# Side-chain swaps in a minibinder against a DUF4864 protein

The target is a DUF4864 domain-containing protein from Rhodobacterales.

Target sequence: MRNLISARAFSLVVALALAGPAAAQQAEIAETIQRQMDAFLAEDEGAAFGFASPGIQGLFGTPENFGRMVRDGYPMVWSPGDVRFGKLAERGGLWVQNVYVSDAAGAPHLLEYTMEQIDGRWCIAGVRILEMPEAAV

Starting binder sequence: MSELEKKVEELEEAVEEVLENISFEEINPKALKPLFEKMQEIRLLSPEVAEALEEVFKDFFEFLKENPGDIEEARKFFNKKIKKVKKIVKRQ

Predicted structure:
């Protein structure tokens, strides 16, 4: 009479296996981006720098250089309002995540985050500001 | 000249702007944005070249940190290191 529990456990395991890796990956990427933005909002440049890839860290050298570049060049990342994650795609062996974000004035921006996984940890390897789609909304 | 070769040349120009805008032995963060943008463009074209450049920049900015005010020596250091990257670019 306990074989029904085993059948339920089997069905659950199969469903997890079929849905798991892609959905978990997208959630991890989004969480990494959100954590860096939260670090900027907390004015914790050291934490924000820690989410950057080793390449980005080497390029800027210090959290302070990185933070000043972000504040001056990416104000919507420095002080983000609402954040929504769009399409995730693989490009050139890297993962590219579209991010819709409002700046401190409430103006919308579309960002392209380039994501890299190193030793099981997701890192931000780049950010581009994209042109917002015209009046398609 | 290939698109990758063009981007590496533009990166070299961005590095020169960083060096030309050092004031009081400090890097101007506004000069770092074009450099960051060129690295992103190169990474999407060639991860191998980008990885080689990341090693160059790690050493370059460490040199600048340890040798503040040695701008001409930093330029020589970068120019020597970038030659190896340019060989990789030509093989692509």
């Amino acid at each position: 009479m306990r074989n029904l529990i085993s059948a339920r456990a089997f069905s659950l395991v199969v469903a997890l296996a079929l849905a798991g890796p892609a959905a978990a990956q997208q959630a991890e990427i989004a969480e990494t981006i959100q954590r860096q933005m939260d670090a900027f909002l907390a004015e914790d440049e050291g934490a924000a720098f820690g989410f950057a890839s080793p390449g980005i860290q080497g390029l800027f050298g210090t959290p302070e250089n990185f933070g000043r570049m972000v504040r001056d060049g990416y104000p919507m990342v420095w002080s983000p309002g609402d954040v929504r994650f769009g399409k995730l795609a693989e490009r050139g062996g890297l993962w590219v995540q579209n991010v819709y974000v409002s700046d401190a004035a409430g103006a919308p921006h579309l960002l392209e985050y380039t994501m890299e996984q190193i030793d099981g940890r997701w890192c931000i390897a780049g950010v581009r500001i994209l042109e917002m789609p015209e009046a398609a909304v | 000249m290939s698109e990758l070769e063009k981007k590496v040349e533009e990166l070299e120009e961005a590095v020169e702007e960083v060096l030309e805008n050092i004031s009081f032995e400090e890097i101007n963060p506004k000069a770092l944005k074009p450099l960051f943008e060129k690295m992103q463009e190169i990474r999407l074209l060639s991860p191998e070249v980008a990885e080689a450049l990341e090693e160059v920049f790690k050493d370059f900015f460490e040199f600048l940190k340890e040798n503040p005010g040695d701008i001409e020596e930093a330029r020589k250091f970068f120019n020597k290191k970038i030659k190896k990257v340019k060989k990789i670019v030509k093989r692509q």

Every structure and every effect on binding described here is a computed prediction, not a measurement.

## Pro47→Arg

Would Pro47→Arg, in the binder's third helix, help or hurt the interaction with the target? Neither, really, according to the prediction. Proline only grazes the target's Gly92, while arginine reaches Glu116 and forms a salt bridge. An exposed charge pair often gains little over its contacts with water, which may explain the tie. The starting design remains the template, the best design so far and the base for each new mutant.

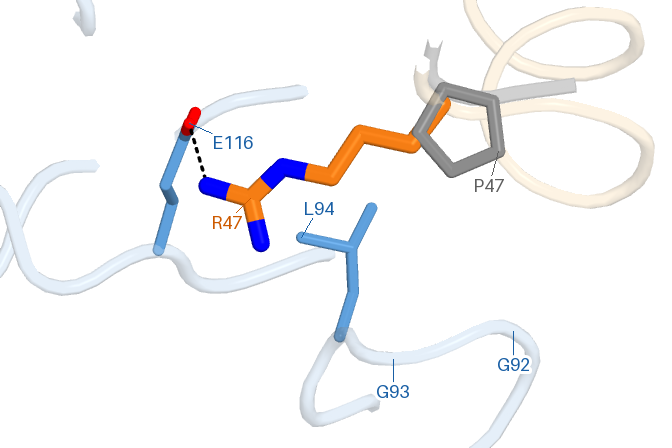
Pro47→Arg near the target's Gly92, Leu94 and Glu116, with the old side chain in gray, the new one in orange and target residues in blue. Dashes in these pictures mark polar contacts in a single prediction; the text follows the consensus of the predictions, so the two can differ.

## Lys33→Asn

True or false: the Lys33→Asn mutant would outbind the template. False; it is predicted to do far worse. From the second helix, lysine lies against the target's Met69, Gly73 and Tyr74 and hydrogen-bonds to the Gly73 backbone. With asparagine, the binder cannot be placed reliably. The shorter side chain probably cannot supply both lysine's greasy stem and its distant polar tip.

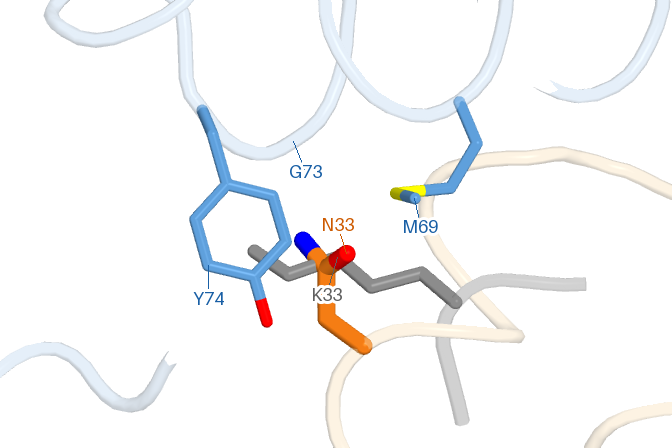
Lys33→Asn with the target's Met69, Gly73 and Tyr74.

## Ile27→Val

Which binds more strongly, the Ile27→Val mutant or the template? Neither; they look equivalent in the model. This binder loop residue just brushes the target's Asn65, and the smaller valine makes no lasting contact. So faint a touch seems dispensable, and the template is unchanged.

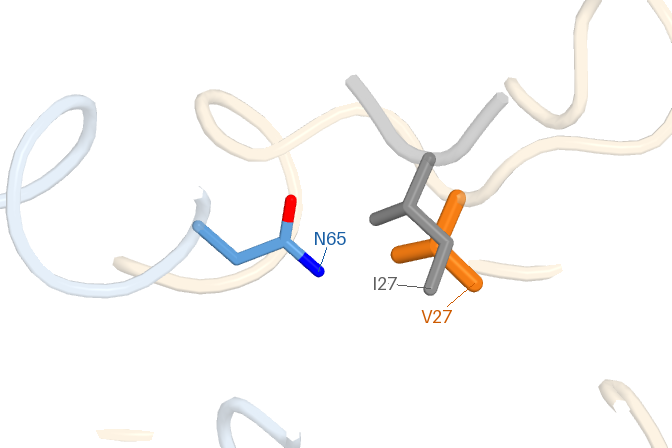
Ile27→Val beside the target's Asn65.

## Pro29→Leu

Does Pro29→Leu help or hurt? It is predicted to hurt. Proline, early in the binder's second helix, rests against the target's Arg68, whereas the leucine mutant has no dependable docked position. Proline's rigid ring often suits the first turn of a helix, so the swap may disturb local shape as well as the contact.

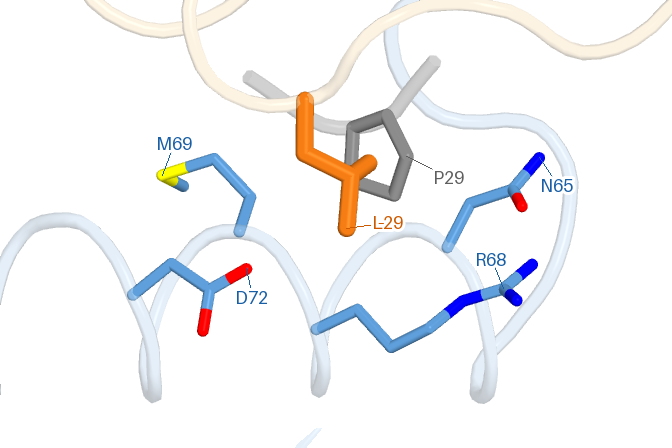
Pro29→Leu near the target's Asn65, Arg68, Met69 and Asp72.

## Leu32→Phe

Is it true that Leu32→Phe would outperform the template? No, the two are expected to tie. Leucine in the second helix meets the target's Phe60, and phenylalanine reaches Leu59 too. However, the binder's Lys33 loses touch with Met69, and its Glu51 comes near the like-charged Glu116 of the target. Gains and losses may cancel, and Leu32 stays.

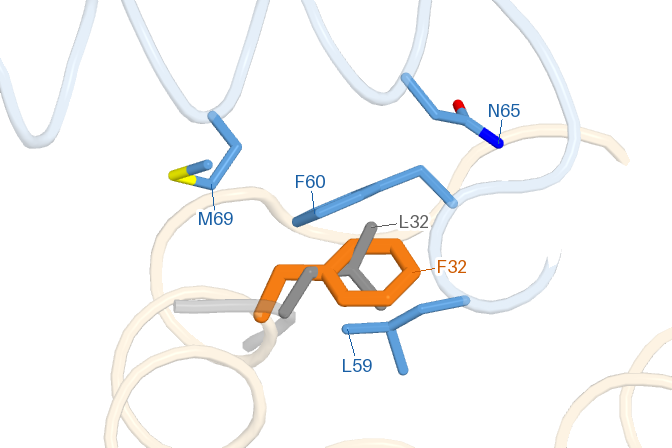
Leu32→Phe with the target's Leu59, Phe60, Asn65 and Met69.

## Phe61→Met

How does Phe61→Met rank against the template? The mutant appears far stronger in the prediction. Both side chains extend from the third helix to the target's Leu59, so the contacts alone do not explain the gain. Flexible methionine may settle against this surface more comfortably than a rigid ring. This mutant becomes the template.

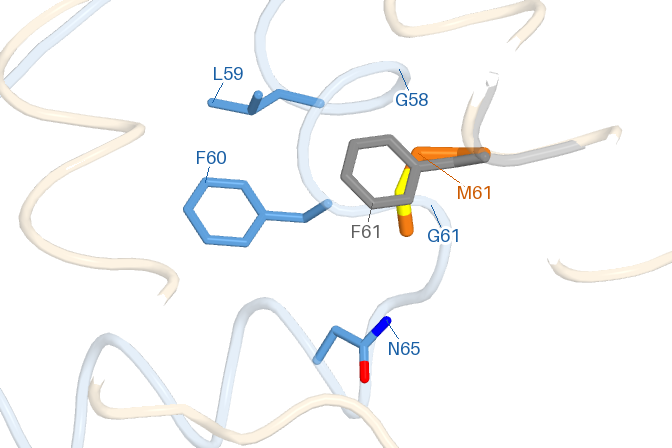
Phe61→Met with the target's Gly58, Leu59, Phe60 and Gly61.

## Glu54→Asp

Would Glu54→Asp strengthen or weaken the interaction? The model says it would strengthen it. Either acid sits in the third helix against the target's Gly55, but new hydrogen bonds appear elsewhere: binder Glu37 to target Tyr74, and binder Gln40 to target Thr114. The shorter side chain perhaps lets the binder seat itself a little differently. Asp54 joins Met61 in the template.

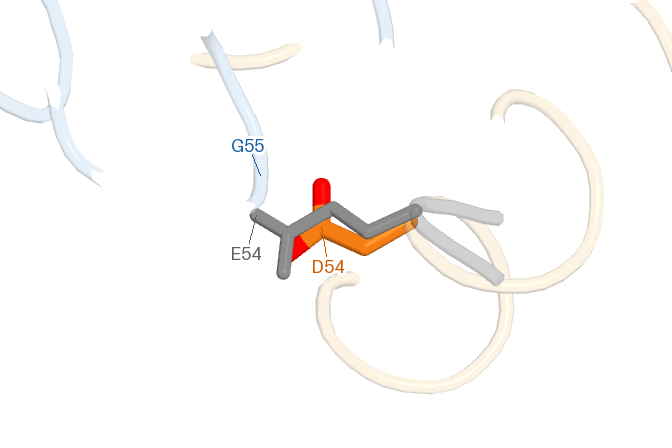
Glu54→Asp beside the target's Gly55.

## Glu41→Ser

True or false: Glu41→Ser would beat the template. False; the prediction is a draw. Glutamate in the second helix only skims the target's Arg128, and serine has no persistent partner. Although the original charges are opposite, their passing encounter apparently contributes little. Glu41 is retained.

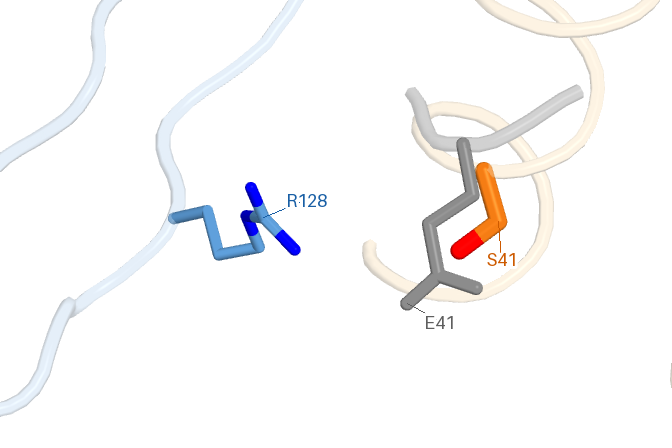
Glu41→Ser near the target's Arg128.

## Pro47→Tyr

Between Pro47→Tyr and the template, which holds the target more tightly? Their predicted binding is about equal. In place of proline's light touch on the target's Gly92, tyrosine leans on Leu94 and hydrogen-bonds to Glu116. As with arginine, added contacts bring no clear benefit, suggesting that this third-helix position is peripheral. Proline stays.

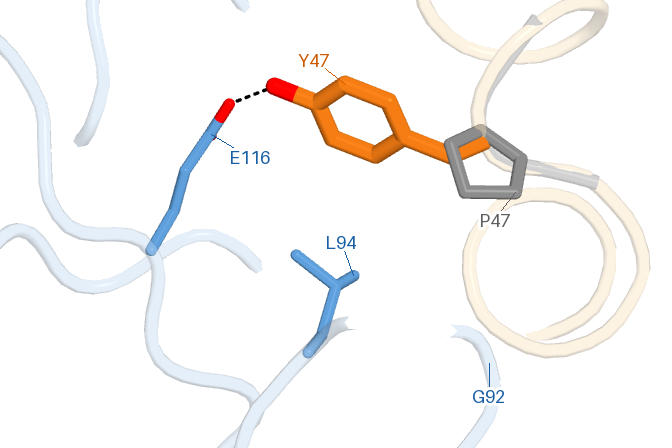
Pro47→Tyr with the target's Gly92, Leu94 and Glu116.

## Met61→Glu

Will Met61→Glu help or hurt? It hurts badly in the prediction. Methionine lies against the target's Leu59, while glutamate meets the target's Gly61 instead. A hydrophobic contact is lost, and a charged group probably pays to shed water here without finding an opposite charge. The template keeps methionine.

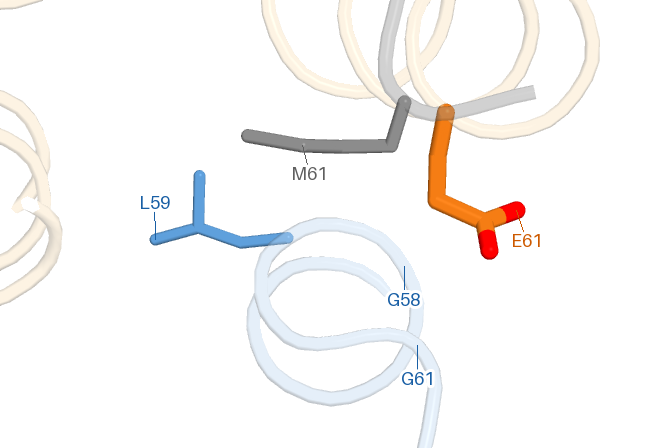
Met61→Glu with the target's Gly58, Leu59 and Gly61.

## Phe36→Asp

Is it true that Phe36→Asp would bind better than the template? No, it is predicted to fall far short. From the second helix, phenylalanine nestles among the target's Ile56, Phe60, Met69, Tyr74, Gly126 and Val127. With aspartate, the model finds no trustworthy arrangement of the complex. A small, charged side chain is presumably a poor match for this largely nonpolar pocket.

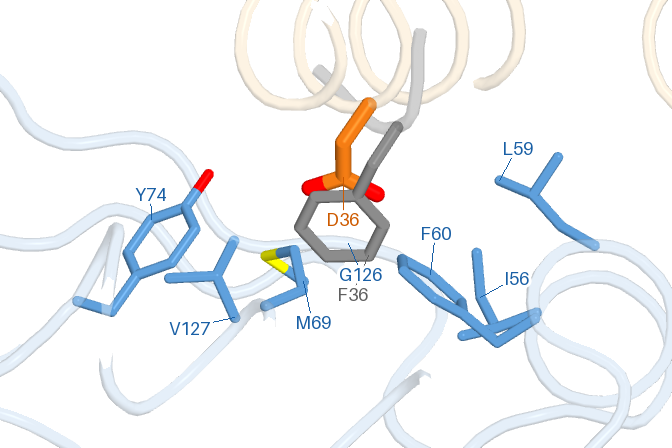
Phe36→Asp, with the mutant laid onto the earlier design's pose, among the target's Ile56, Phe60, Met69, Tyr74 and Val127.

## Phe36→Gly

Rank Phe36→Gly against the template: which binds more strongly? The template does, by a wide predicted margin. The ring's pocket contacts vanish and the binder adopts a different pose, with glycine merely brushing the target's Gly55, Gly58 and Leu59. Glycine adds no charge, so both swaps at this position point to the missing ring as a major cost. Glycine may also loosen the helix.

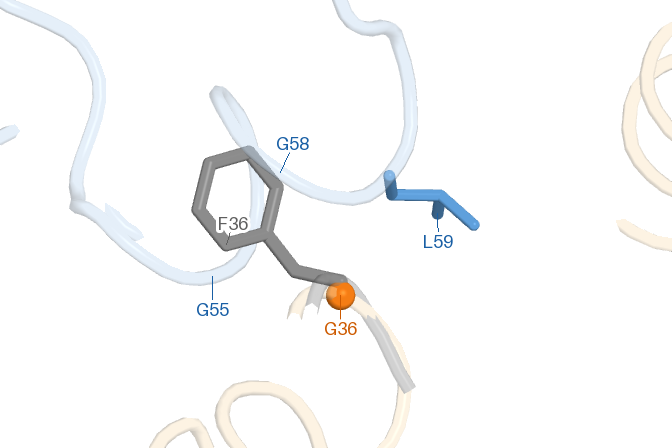
Phe36→Gly, with the old binder laid onto the new pose, near the target's Gly55, Gly58 and Leu59.

## Met61→Leu

Is Met61→Leu a help or a hindrance? It is a hindrance, by the model's estimate. Like glutamate, leucine gives up the target's Leu59 and meets its Gly61. Since phenylalanine also ranks below methionine, being hydrophobic appears insufficient here. A long, unbranched, uncharged chain seems to fit best, and Met61 stays.

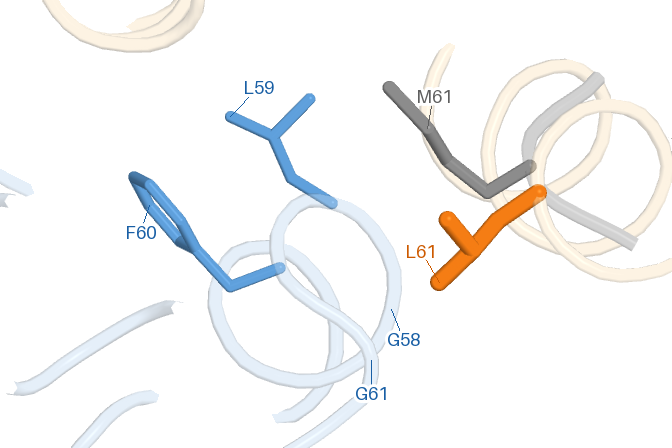
Met61→Leu with the target's Gly58, Leu59, Phe60 and Gly61.

## Glu37→Gln

True or false: Glu37→Gln would outperform the template. False; it is expected to underperform. Glutamate in the second helix hydrogen-bonds to the target's Tyr74, which glutamine hardly reaches, and the binder's Phe36 also loses contact with the target's Val127. A carboxylate is generally a stronger acceptor than an amide, so this bond may help seat the neighboring ring. Glu37 is kept.

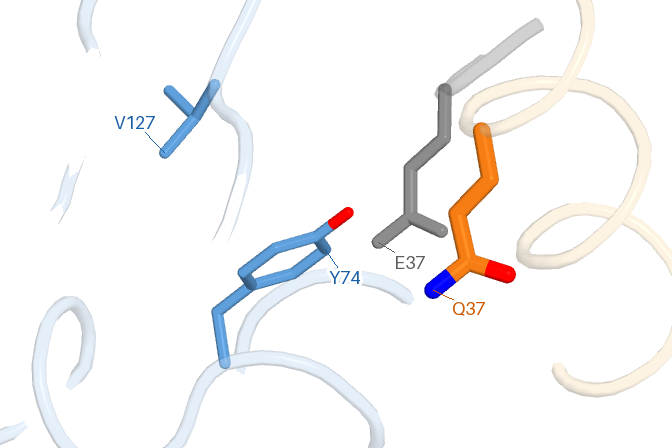
Glu37→Gln with the target's Tyr74 and Val127.

## Lys65→Ile

Which comes out ahead, Lys65→Ile or the template? The mutant is predicted to bind more strongly. Lysine in the third helix has no stable partner, while isoleucine rests on the target's Gly61. The binder's Lys58 also gains contact with the target's Gly58, and its Met61 with the target's Phe60. Glycines leave backbone exposed, and a compact nonpolar side chain may help the helix lie snugly along it. Ile65 enters the template.

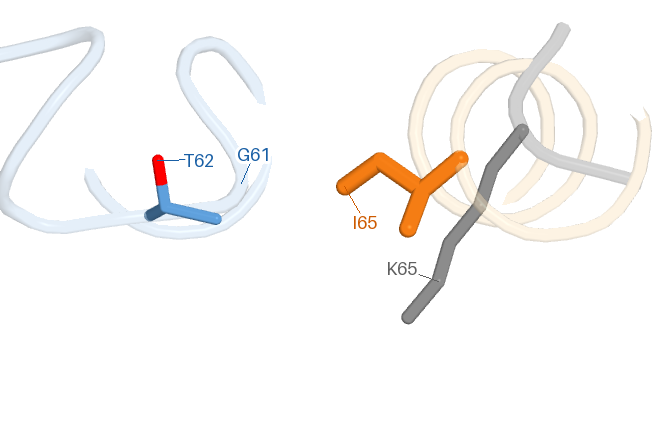
Lys65→Ile beside the target's Gly61 and Thr62.

## Gln40→Met

Would Gln40→Met help or hurt binding? Computationally, it makes little difference. Glutamine in the second helix lies along the target's Gly126, Val127 and Arg128, hydrogen-bonding to Thr114 and to the backbone of Val127 and Arg128. Methionine covers the same strand without those bonds, while the binder's Met39 gains contact with the target's Leu59. Nonpolar packing may make up for the lost bonds. Gln40 remains.

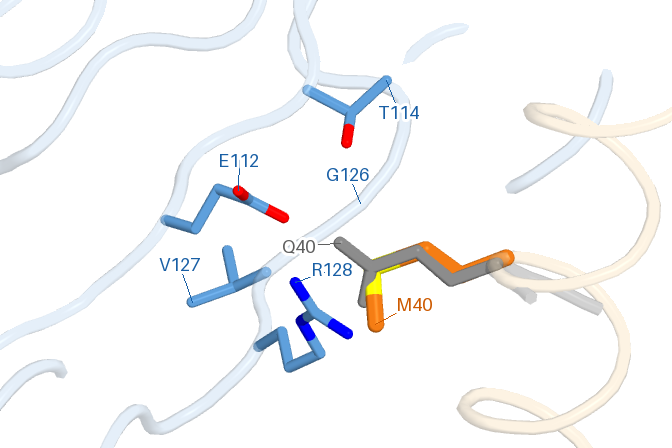
Gln40→Met with the target's Thr114, Gly126, Val127 and Arg128.

## Glu26→Lys

Is it true that Glu26→Lys would outbind the template? No, the model puts them about level. Glutamate in this binder loop makes only glancing contact with the target's Arg68, and lysine makes none that lasts. Reversing the charge probably matters little because the position is mostly in solvent. The template stands.

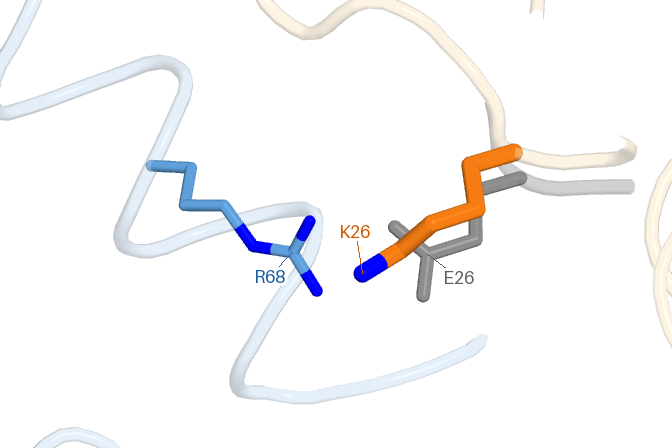
Glu26→Lys near the target's Arg68.

## Phe61→Met + Glu54→Asp + Lys65→Ile

The best design overall carries these three swaps, all in the third helix. It is predicted to bind far better than the starting design, and its interface is modelled with confidence.

Final binder sequence: MSELEKKVEELEEAVEEVLENISFEEINPKALKPLFEKMQEIRLLSPEVAEALDEVFKDFMEFLIENPGDIEEARKFFNKKIKKVKKIVKRQ

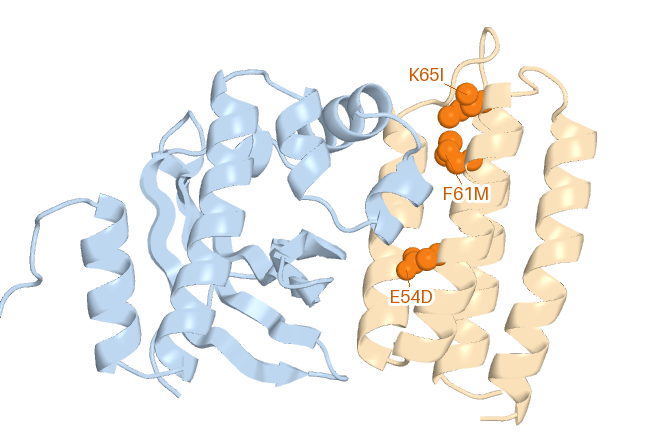
The whole final complex, with the target in pale blue, the binder in pale orange and the side chains that differ from the start as orange spheres.

## What this target wants from a binder

The predictions favor a second helix anchored by a large hydrophobic side chain, here Phe36, in the pocket around the target's Ile56, Phe60, Met69 and Tyr74. Nearby they favor the binder's long Lys33 reaching the target's Gly73 backbone, an acidic Glu37 accepting a hydrogen bond from the target's Tyr74, and Pro29 against the target's Arg68. Binder position 32 accepts leucine or phenylalanine against the target's Phe60, and position 40 accepts glutamine or methionine along the target's Gly126 to Arg128.

On the third helix, the predictions favor side chains that fit closely along the target's glycine-rich stretch from Gly55 to Gly61: a short aspartate at 54, a flexible methionine at 61 and a nonpolar isoleucine at 65.

They argue against a tiny or charged residue at binder position 36, asparagine at 33, leucine at 29, glutamine at 37, and an acidic, branched or aromatic replacement for Met61. The swaps tried at binder positions 26, 27, 41 and 47 leave predicted binding about the same, even when they add a salt bridge or hydrogen bond, so the fit of the central side chains appears to matter more than extra contacts at the rim.